The target was Mini-ribonuclease 3 from Fusobacteriaceae.

Target sequence: MVSINLKETNGLVLAYLGDSVWETYVREYFVLKGFNLRNLNNNVVKHVNAKAQSEILKKILPEVDEKYLQIINKAKNGNIKSFPQTCTVMEYREATGFEAYIAALYIDGEIEKIKGIIKNNIG

Starting nanobody (VHH), numbered sequentially along the chain: EVQLVESGGGLVQPGGSLRLSCAASGFPISGFSNGWFRQAPGQEREFVALILRLGGLTDYEDSAKGRFTISRDNAKNTVYLQMNSLKPEDTGVYFCAAARVDLGFKAETLYWGQGTQVTVSS

Modelled complex:
Amino acid sequence: MVSINLKETNGLVLAYLGDSVWETYVREYFVLKGFNLRNLNNNVVKHVNAKAQSEILKKILPEVDEKYLQIINKAKNGNIKSFPQTCTVMEYREATGFEAYIAALYIDGEIEKIKGIIKNNIG
Amino acid sequence: EVQLVESGGGLVQPGGSLRLSCAASGFPISGFSNGWFRQAPGQEREFVALILRLGGLTDYEDSAKGRFTISRDNAKNTVYLQMNSLKPEDTGVYFCAAARVDLGFKAETLYWGQGTQVTVSS
């Protein structure tokens, strides 16, 4: 069985995984709220975009353990080539840090922490 | 061959309790997030409760908070809705749902049960 070494994994690679993990939960949440397709898309986009993820990171950052803070900062400082027009560079970097955090929690099996983030910020 | 079958509905007086069950067959319930919806006559199907597959995060519509509890037993492949302090407004057909999103395959699966009647009559 292959395990992921968080300290040796590129922060942008972790963010790539965390993007999918976060959006999976957000989509399932809103599907089970019973929204039609248009309202489903609108609600999901509100919570997976870089601005939203940046805001969530700012709110949770004071409670993040030092291990994960290092992972977040590594991802925020990654070498980006481009980013969406709909956010600032700083918002994009913060969103990348958030996604790396979600991935790290997922890999470590810290599911209750992910649950807490969803509960406090989605809904 | 995939099925969700609800049971446990019935007639109950206001203030009473019911426990709804939703037995899944043909797929493992642990791989899905689950929900309960209700539909009153002449109305659209409305959200009641959900439980996400990862972490077991729950959420409820406003009037159900503190009265209803969604849970699941993966070993029995079953989702439950414990309904306490029932009100006439809770009357309707209750449907179980199972949802899974696989972004890698661009697949979204949503299964529905056939419903069980809950009647709260004063």
């Amino acid at each position: 069985m292959v395990s992921i070494n968080l300290k040796e994994t590129n922060g942008l690679v972790l963010a790539y995984l965390g993007d999918s993990v976060w959006e999976t939960y957000v989509r399932e949440y809103f599907v089970l709220k019973g929204f039609n397709l248009r309202n489903l898309n609108n609600n999901v986009v509100k919570h997976v975009n870089a601005k939203a993820q940046s805001e969530i990171l700012k709110k949770i950052l004071p409670e993040v353990d030092e291990k994960y803070l290092q992972i977040i900062n590594k991802a925020k400082n990654g070498n980006i080539k481009s980013f969406p027009q709909t956010c600032t560079v700083m918002e994009y970097r913060e969103a990348t840090g958030f996604e790396a955090y979600i991935a790290a929690l997922y890999i470590d099996g810290e599911i209750e922490k992910i649950k807490g983030i969803i509960k406090n910020n989605i809904g | 061959e995939v099925q969700l079958v609800e049971s446990g509905g019935g007639l109950v007086q206001p203030g009473g309790s019911l426990r709804l069950s939703c037995a899944a067959s043909g797929f493992p319930i642990s791989g899905f997030s689950n929900g309960w919806f209700r539909q009153a006559p002449g109305q659209e199907r409305e959200f009641v409760a959900l439980i996400l597959r990862l972490g077991g995060l729950t959420d409820y519509e406003d009037s159900a908070k503190g009265r209803f509890t969604i849970s699941r037993d993966n070993a029995k492949n079953t989702v439950y809705l414990q309904m306490n302090s029932l009100k006439p407004e809770d009357t309707g057909v209750y449907f179980c749902a199972a949802a899974r999103v696989d972004l890698g395959f661009k697949a979204e699966t949503l299964y529905w049960g056939q419903g069980t009647q809950v009647t709260v009559s004063s």

All structures and binding outcomes here were computed, and nothing was measured.

The first variant put G55D into the binder's CDR2, where the glycine backbone hydrogen-bonded to target K115. Predicted affinity was far lower than for the starting design, and no reliable binding pose emerged. An aspartate might seem a natural partner for a lysine, but target I111 and I114 also lay nearby, and burying a charge against them was probably costly. The starting sequence remained the working design.

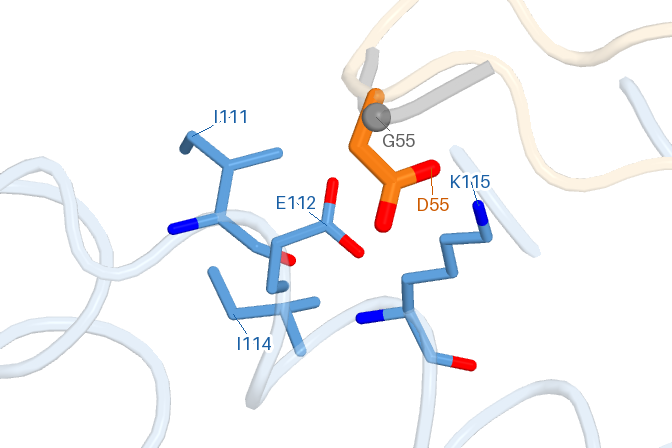
G55D overlaid on the earlier pose near target I111, E112, I114 and K115, with the old residue in gray, the new one in orange and target residues in blue. Each close-up shows one of several predicted models, with close polar atoms joined by dashes; the description keeps to bonds found in a majority of the models.

G56S changed the neighboring CDR2 glycine, which only grazed target K115. This variant was a much poorer predicted binder and could not be placed on the target with confidence. So faint a contact did not explain the loss, although a shift in the loop's preferred shape was one possibility.

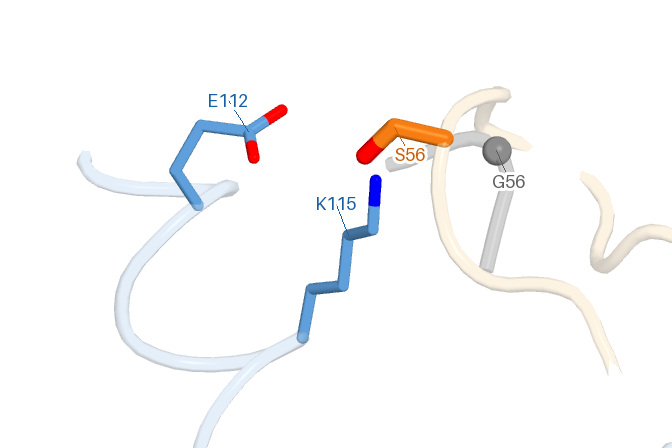
G56S superimposed on the earlier pose, beside target E112 and K115.

L54G removed a CDR2 side chain that rested against target Y25 and I111. Predicted affinity decreased sharply, leaving no well-defined complex. The leucine had likely helped by covering these aromatic and aliphatic surfaces, and glycine would both uncover them and make the loop more flexible.

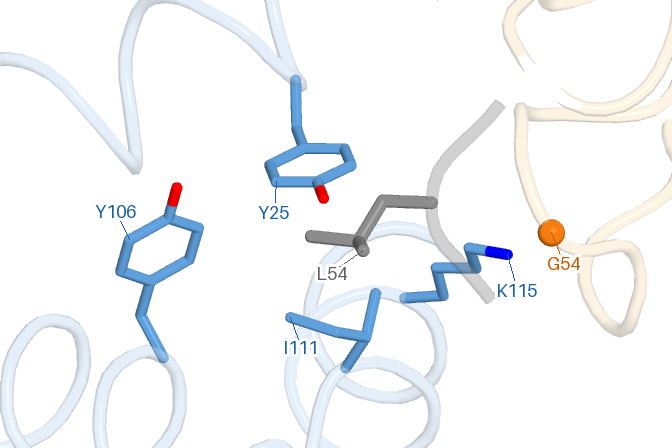
L54G with target Y25, Y106, I111 and K115.

Binder R53, also in CDR2, lay against target E28 and formed a salt bridge with it. The mutation R53Y was predicted to destabilize the complex severely, and the tyrosine's contacts could not be assigned. Tyrosine offers bulk and a hydroxyl but no positive charge, so the loss of the ion pair was a plausible cause.

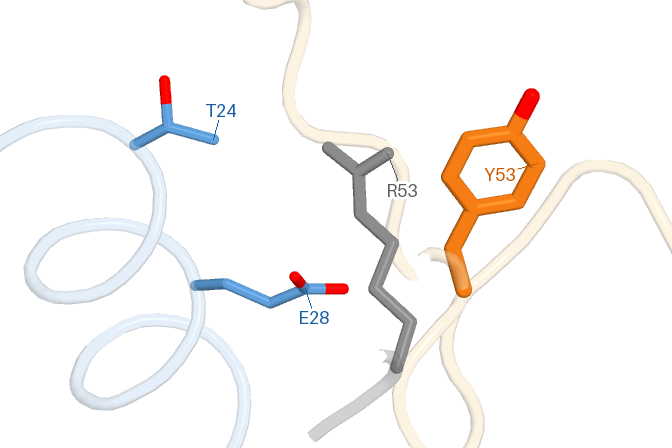
R53Y beside target T24 and E28.

G56E placed an acidic side chain at the binder glycine that brushed target K115. Predicted affinity was much lower than the working design's. With no dependable pose, there was no evidence of a new salt bridge to that lysine, and the contacts offered no explanation for the decrease.

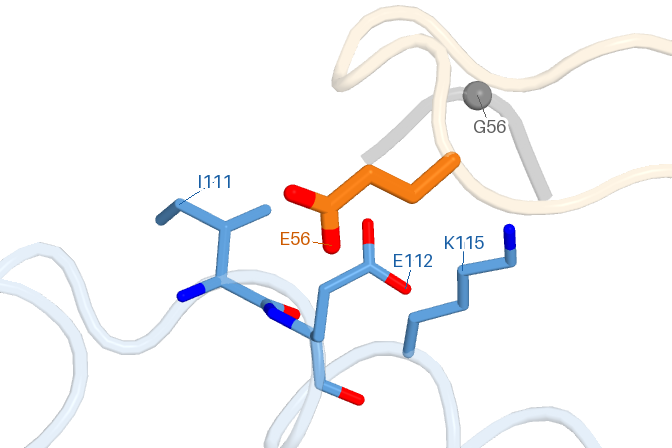
G56E laid onto the earlier pose, with target I111, E112 and K115.

In CDR3, L103R replaced a leucine that sat against target S20, E23 and R27. The result was a far poorer predicted binder with no settled orientation on the target. Arginine could in principle have paired with target E23, but it may instead have been repelled by R27 or been too long for the space.

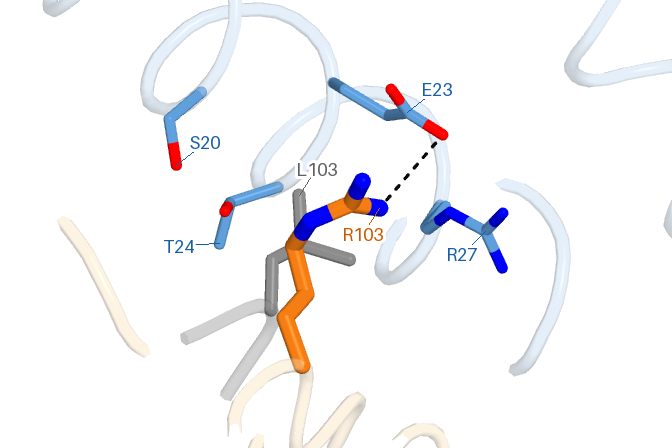
L103R among target S20, E23, T24 and R27.

G56T introduced a small, beta-branched residue where the binder's glycine made only glancing contact with target K115. Predicted affinity decreased steeply, and the pose was uncertain. Like serine and glutamate, threonine was poorly tolerated here in the starting sequence, for reasons the contacts did not reveal.

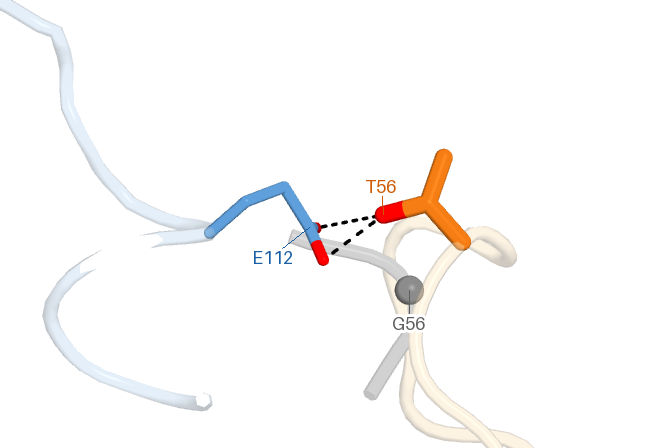
G56T near target E112.

Binder L50, at the base of CDR2, nestled against target Y29, L32 and K33. Exchanging it for another hydrophobic residue, in L50M, gave far lower predicted affinity and no trustworthy pose. Methionine is similar in size but unbranched and more flexible, which suggested that this patch was sensitive to shape as well as to hydrophobicity.

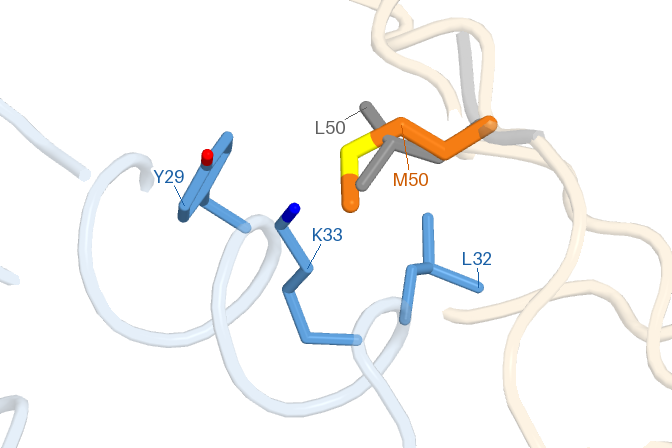
L50M with target Y29, L32 and K33.

L50W put a large aromatic side chain in place of the same leucine, facing target Y29, L32 and K33. It was predicted to destabilize the complex greatly, and no clear binding mode emerged. The indole was probably too bulky, consistent with a site that fitted leucine closely. The working design was still the starting sequence.

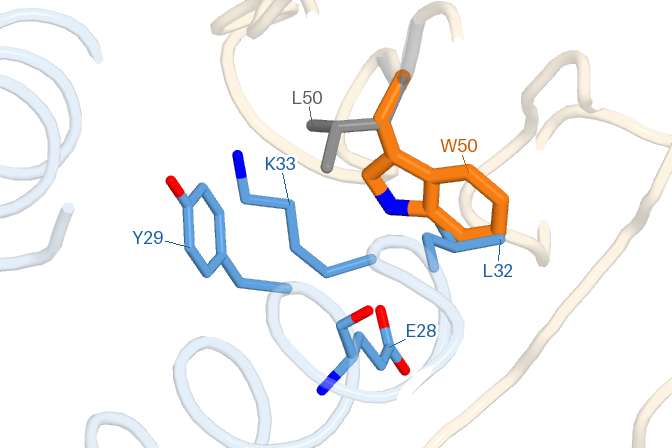
L50W overlaid on the earlier pose, with target E28, Y29, L32 and K33.

G55I added a branched hydrocarbon side chain at the CDR2 glycine whose backbone hydrogen-bonded to target K115. Predicted affinity increased, and this variant became the working design. In place of that hydrogen bond, I55 packed against target Y25, I111, I114 and K115. Nearby, binder L54 lost contact with target Y25, while binder L52 gained it and R53 formed a backbone hydrogen bond to the same tyrosine. Isoleucine appeared to fill a largely nonpolar patch on the target's helices, which would also explain why aspartate had fared so differently.

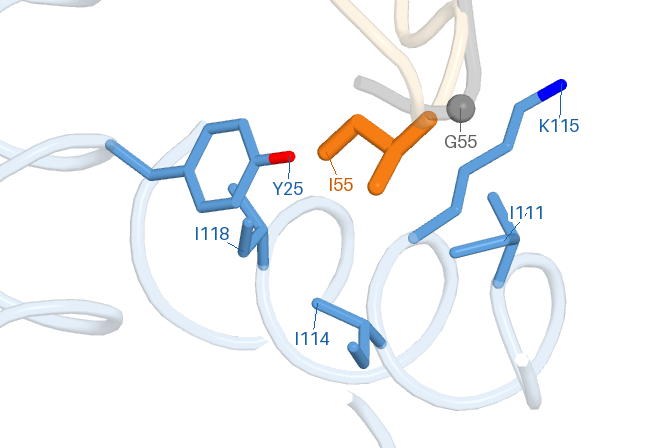
G55I with target Y25, I111, I114, K115 and I118.

On the G55I background, R100Y changed a CDR3 arginine that scarcely reached target E28. The variant was a poorer predicted binder and was not kept. The tyrosine made equally little contact with E28, and binder L52 no longer rested on target Y25. Removing a positive charge near the glutamate or disturbing the neighboring loop could have contributed, but the direct contacts did not settle it.

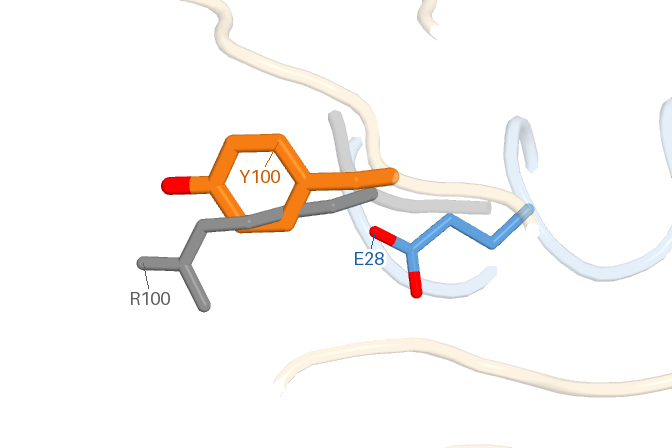
R100Y near target E28.

E108L replaced the CDR3 glutamate that formed a salt bridge with target R27. The mutation was predicted to stabilize the complex and was carried forward, making the working design G55I/E108L. The salt bridge was gone, and L108 lay against target V31 instead. Exposed ion pairs often contribute little because water already solvates both partners well, so covering the valine may have been worth more than the charge pairing.

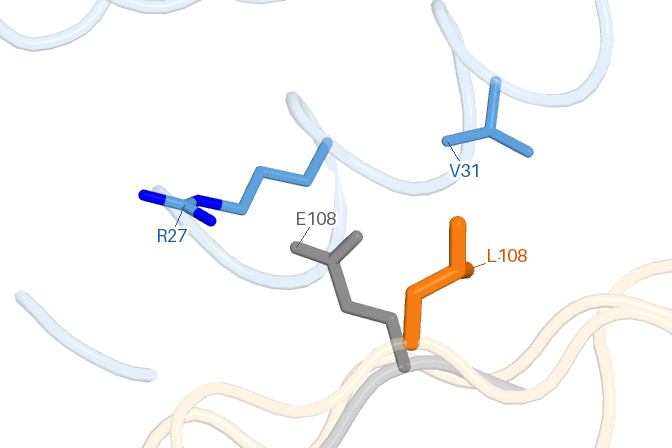
E108L beside target R27 and V31.

F105S swapped a CDR3 phenylalanine with no persistent target contact for a small polar residue. Predicted affinity was higher, and the working design became G55I/F105S/E108L. The serine made no lasting contact either, but other binder residues shifted. Relative to the previous working design, R53 gained packing against target E28, L54 against target I111 and V101 against target T24, while L103 lost its contacts with target E23 and R27. The benefit was presumably indirect, perhaps because CDR3 could settle differently without the bulky ring.

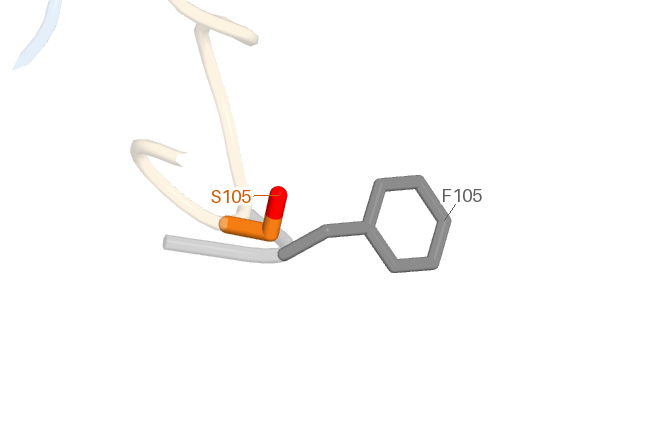
F105S, with no target residue close enough to be drawn.

I55T made the binder residue facing target Y25, I111, I114 and K115 smaller and more polar while keeping its beta branch. Predicted affinity decreased, so isoleucine stayed. Threonine reached the same target residues, but target Y25 lost its packing with binder L52 and its hydrogen bond to the R53 backbone, and binder L54 traded target I111 for Y25. The larger, fully nonpolar isoleucine probably suited the patch better and held its neighbors in a more favorable arrangement.

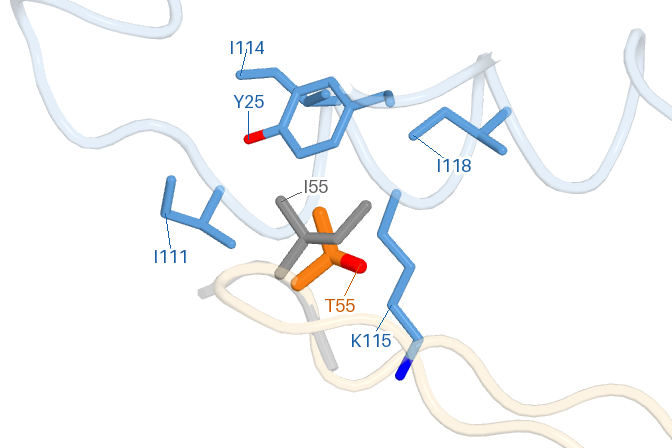
I55T with target Y25, I111, I114, K115 and I118.

G56D put an aspartate at the CDR2 glycine, which still only skimmed target K115. Predicted affinity was essentially unchanged, and the working design kept glycine. The aspartate's contact with K115 was just as marginal. Glycine was therefore not strictly required here. The improved interface may have tolerated a change that the starting one could not, but both the substitution and the background differed from the earlier variants, so the two effects could not be separated.

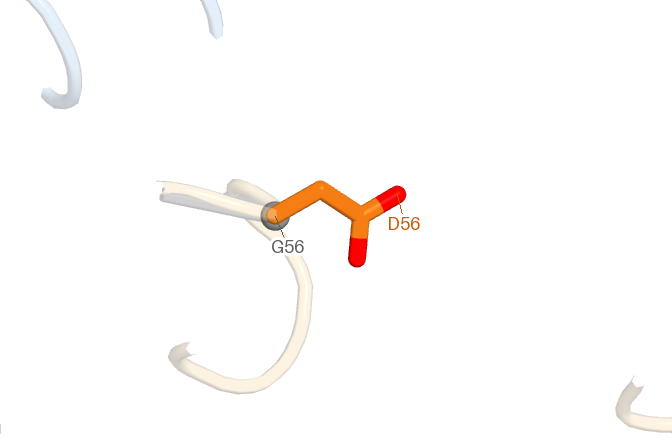
G56D, with no target residue near enough to appear.

K106Y changed a CDR3 lysine that lay along target S20 and E23. The variant was about as good a predicted binder as the working design and was not adopted. The new tyrosine kept both contacts, hydrogen-bonded to target S20 and also reached target R27, while binder L52 lost its packing on target Y25. These changes may have offset each other, or the new hydrogen bond may simply have replaced one to water.

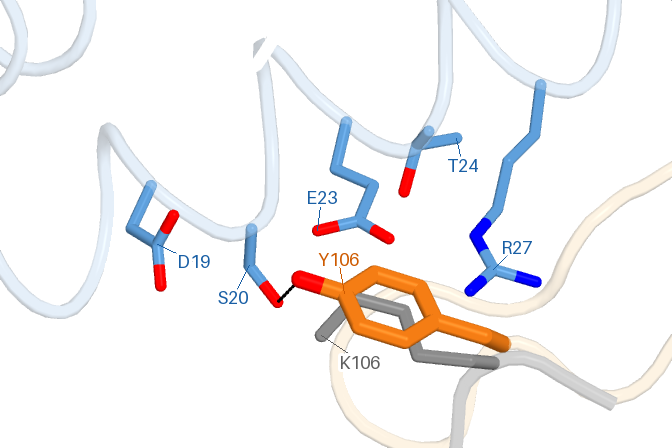
Binder K106Y with target D19, S20, E23, T24 and R27.

R53I replaced the CDR2 arginine whose side chain packed and formed a salt bridge with target E28, and whose backbone hydrogen-bonded to target Y25. Predicted affinity was far lower. Isoleucine made only faint contact with E28, and the backbone hydrogen bond disappeared. The losses spread to binder S33, L52 and L54, which stopped packing on target E28, Y25 and I111, respectively. Together with R53Y, this suggested that the long, positive side chain both paired with the glutamate and helped seat CDR2.

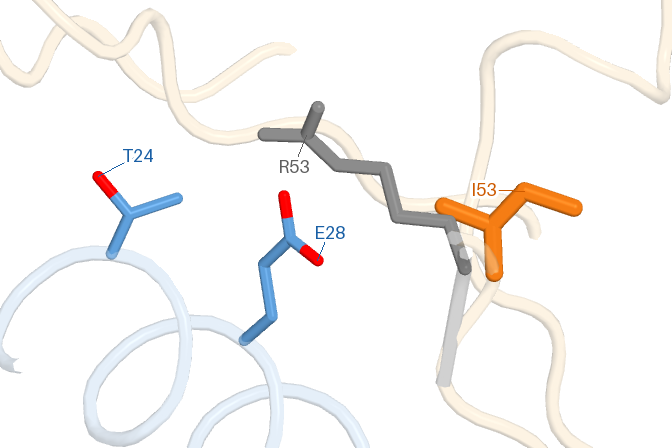
R53I beside target T24 and E28.

In CDR1, S33F enlarged a serine that sat against target E28 and hydrogen-bonded to it. The variant was predicted to destabilize the complex strongly, and no credible pose was obtained. Phenylalanine lacks the serine's hydroxyl, and its ring probably crowded the glutamate and the binder residues gathered around it.

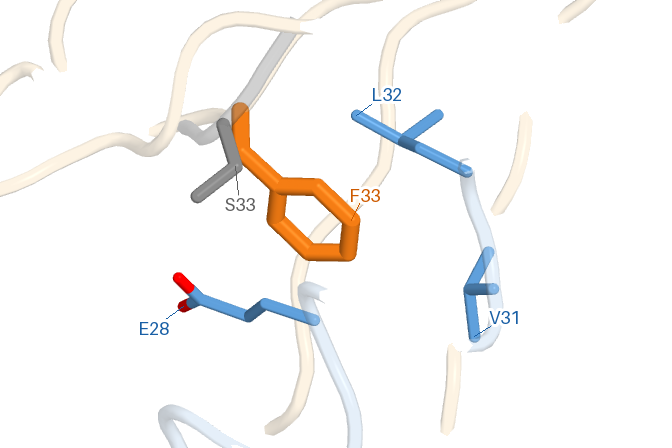
Binder S33F with target E28, V31 and L32.

The best design overall was G55I/F105S/E108L, a far better predicted binder than the starting nanobody, with a confidently modelled interface.

Final sequence: EVQLVESGGGLVQPGGSLRLSCAASGFPISGFSNGWFRQAPGQEREFVALILRLIGLTDYEDSAKGRFTISRDNAKNTVYLQMNSLKPEDTGVYFCAAARVDLGSKALTLYWGQGTQVTVSS

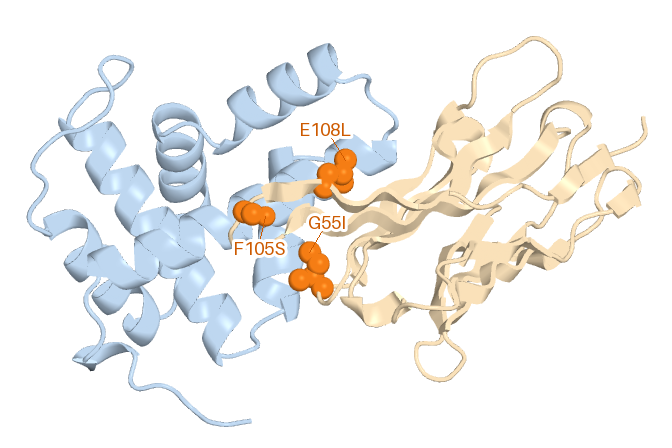
The whole final complex, with the target in pale blue, the binder in pale orange and the side chains that differ from the start as orange spheres.

For this target, the predictions favored a binder that supplied polar partners for target E28 and surrounded them with well-fitted hydrophobic side chains. That glutamate was held by the small, hydrogen-bonding S33, the positive R53 and the backbone of V101. On one side, binder L52, L54 and I55 together covered target Y25, I111, I114 and K115, with leucine preferred to glycine at position 54 and isoleucine the best residue tried at 55. On the other, binder L50 fitted against target Y29, L32 and K33, supported by framework F37 and F47 and by CDR2 D59, whose contributions were not tested. In CDR3, the predictions favored leucine at 108 against target V31, leucine over arginine at 103, and serine over phenylalanine at 105.

The binder changes to avoid, by the same predictions, were a bulky ring at 33, an uncharged replacement for R53, methionine or tryptophan at 50, a polar or acidic residue at 55, and tyrosine at 100. Glycine was the safest choice at 56, although aspartate was tolerated in the improved design, and the extra contacts of a tyrosine at binder position 106 brought no gain in predicted affinity.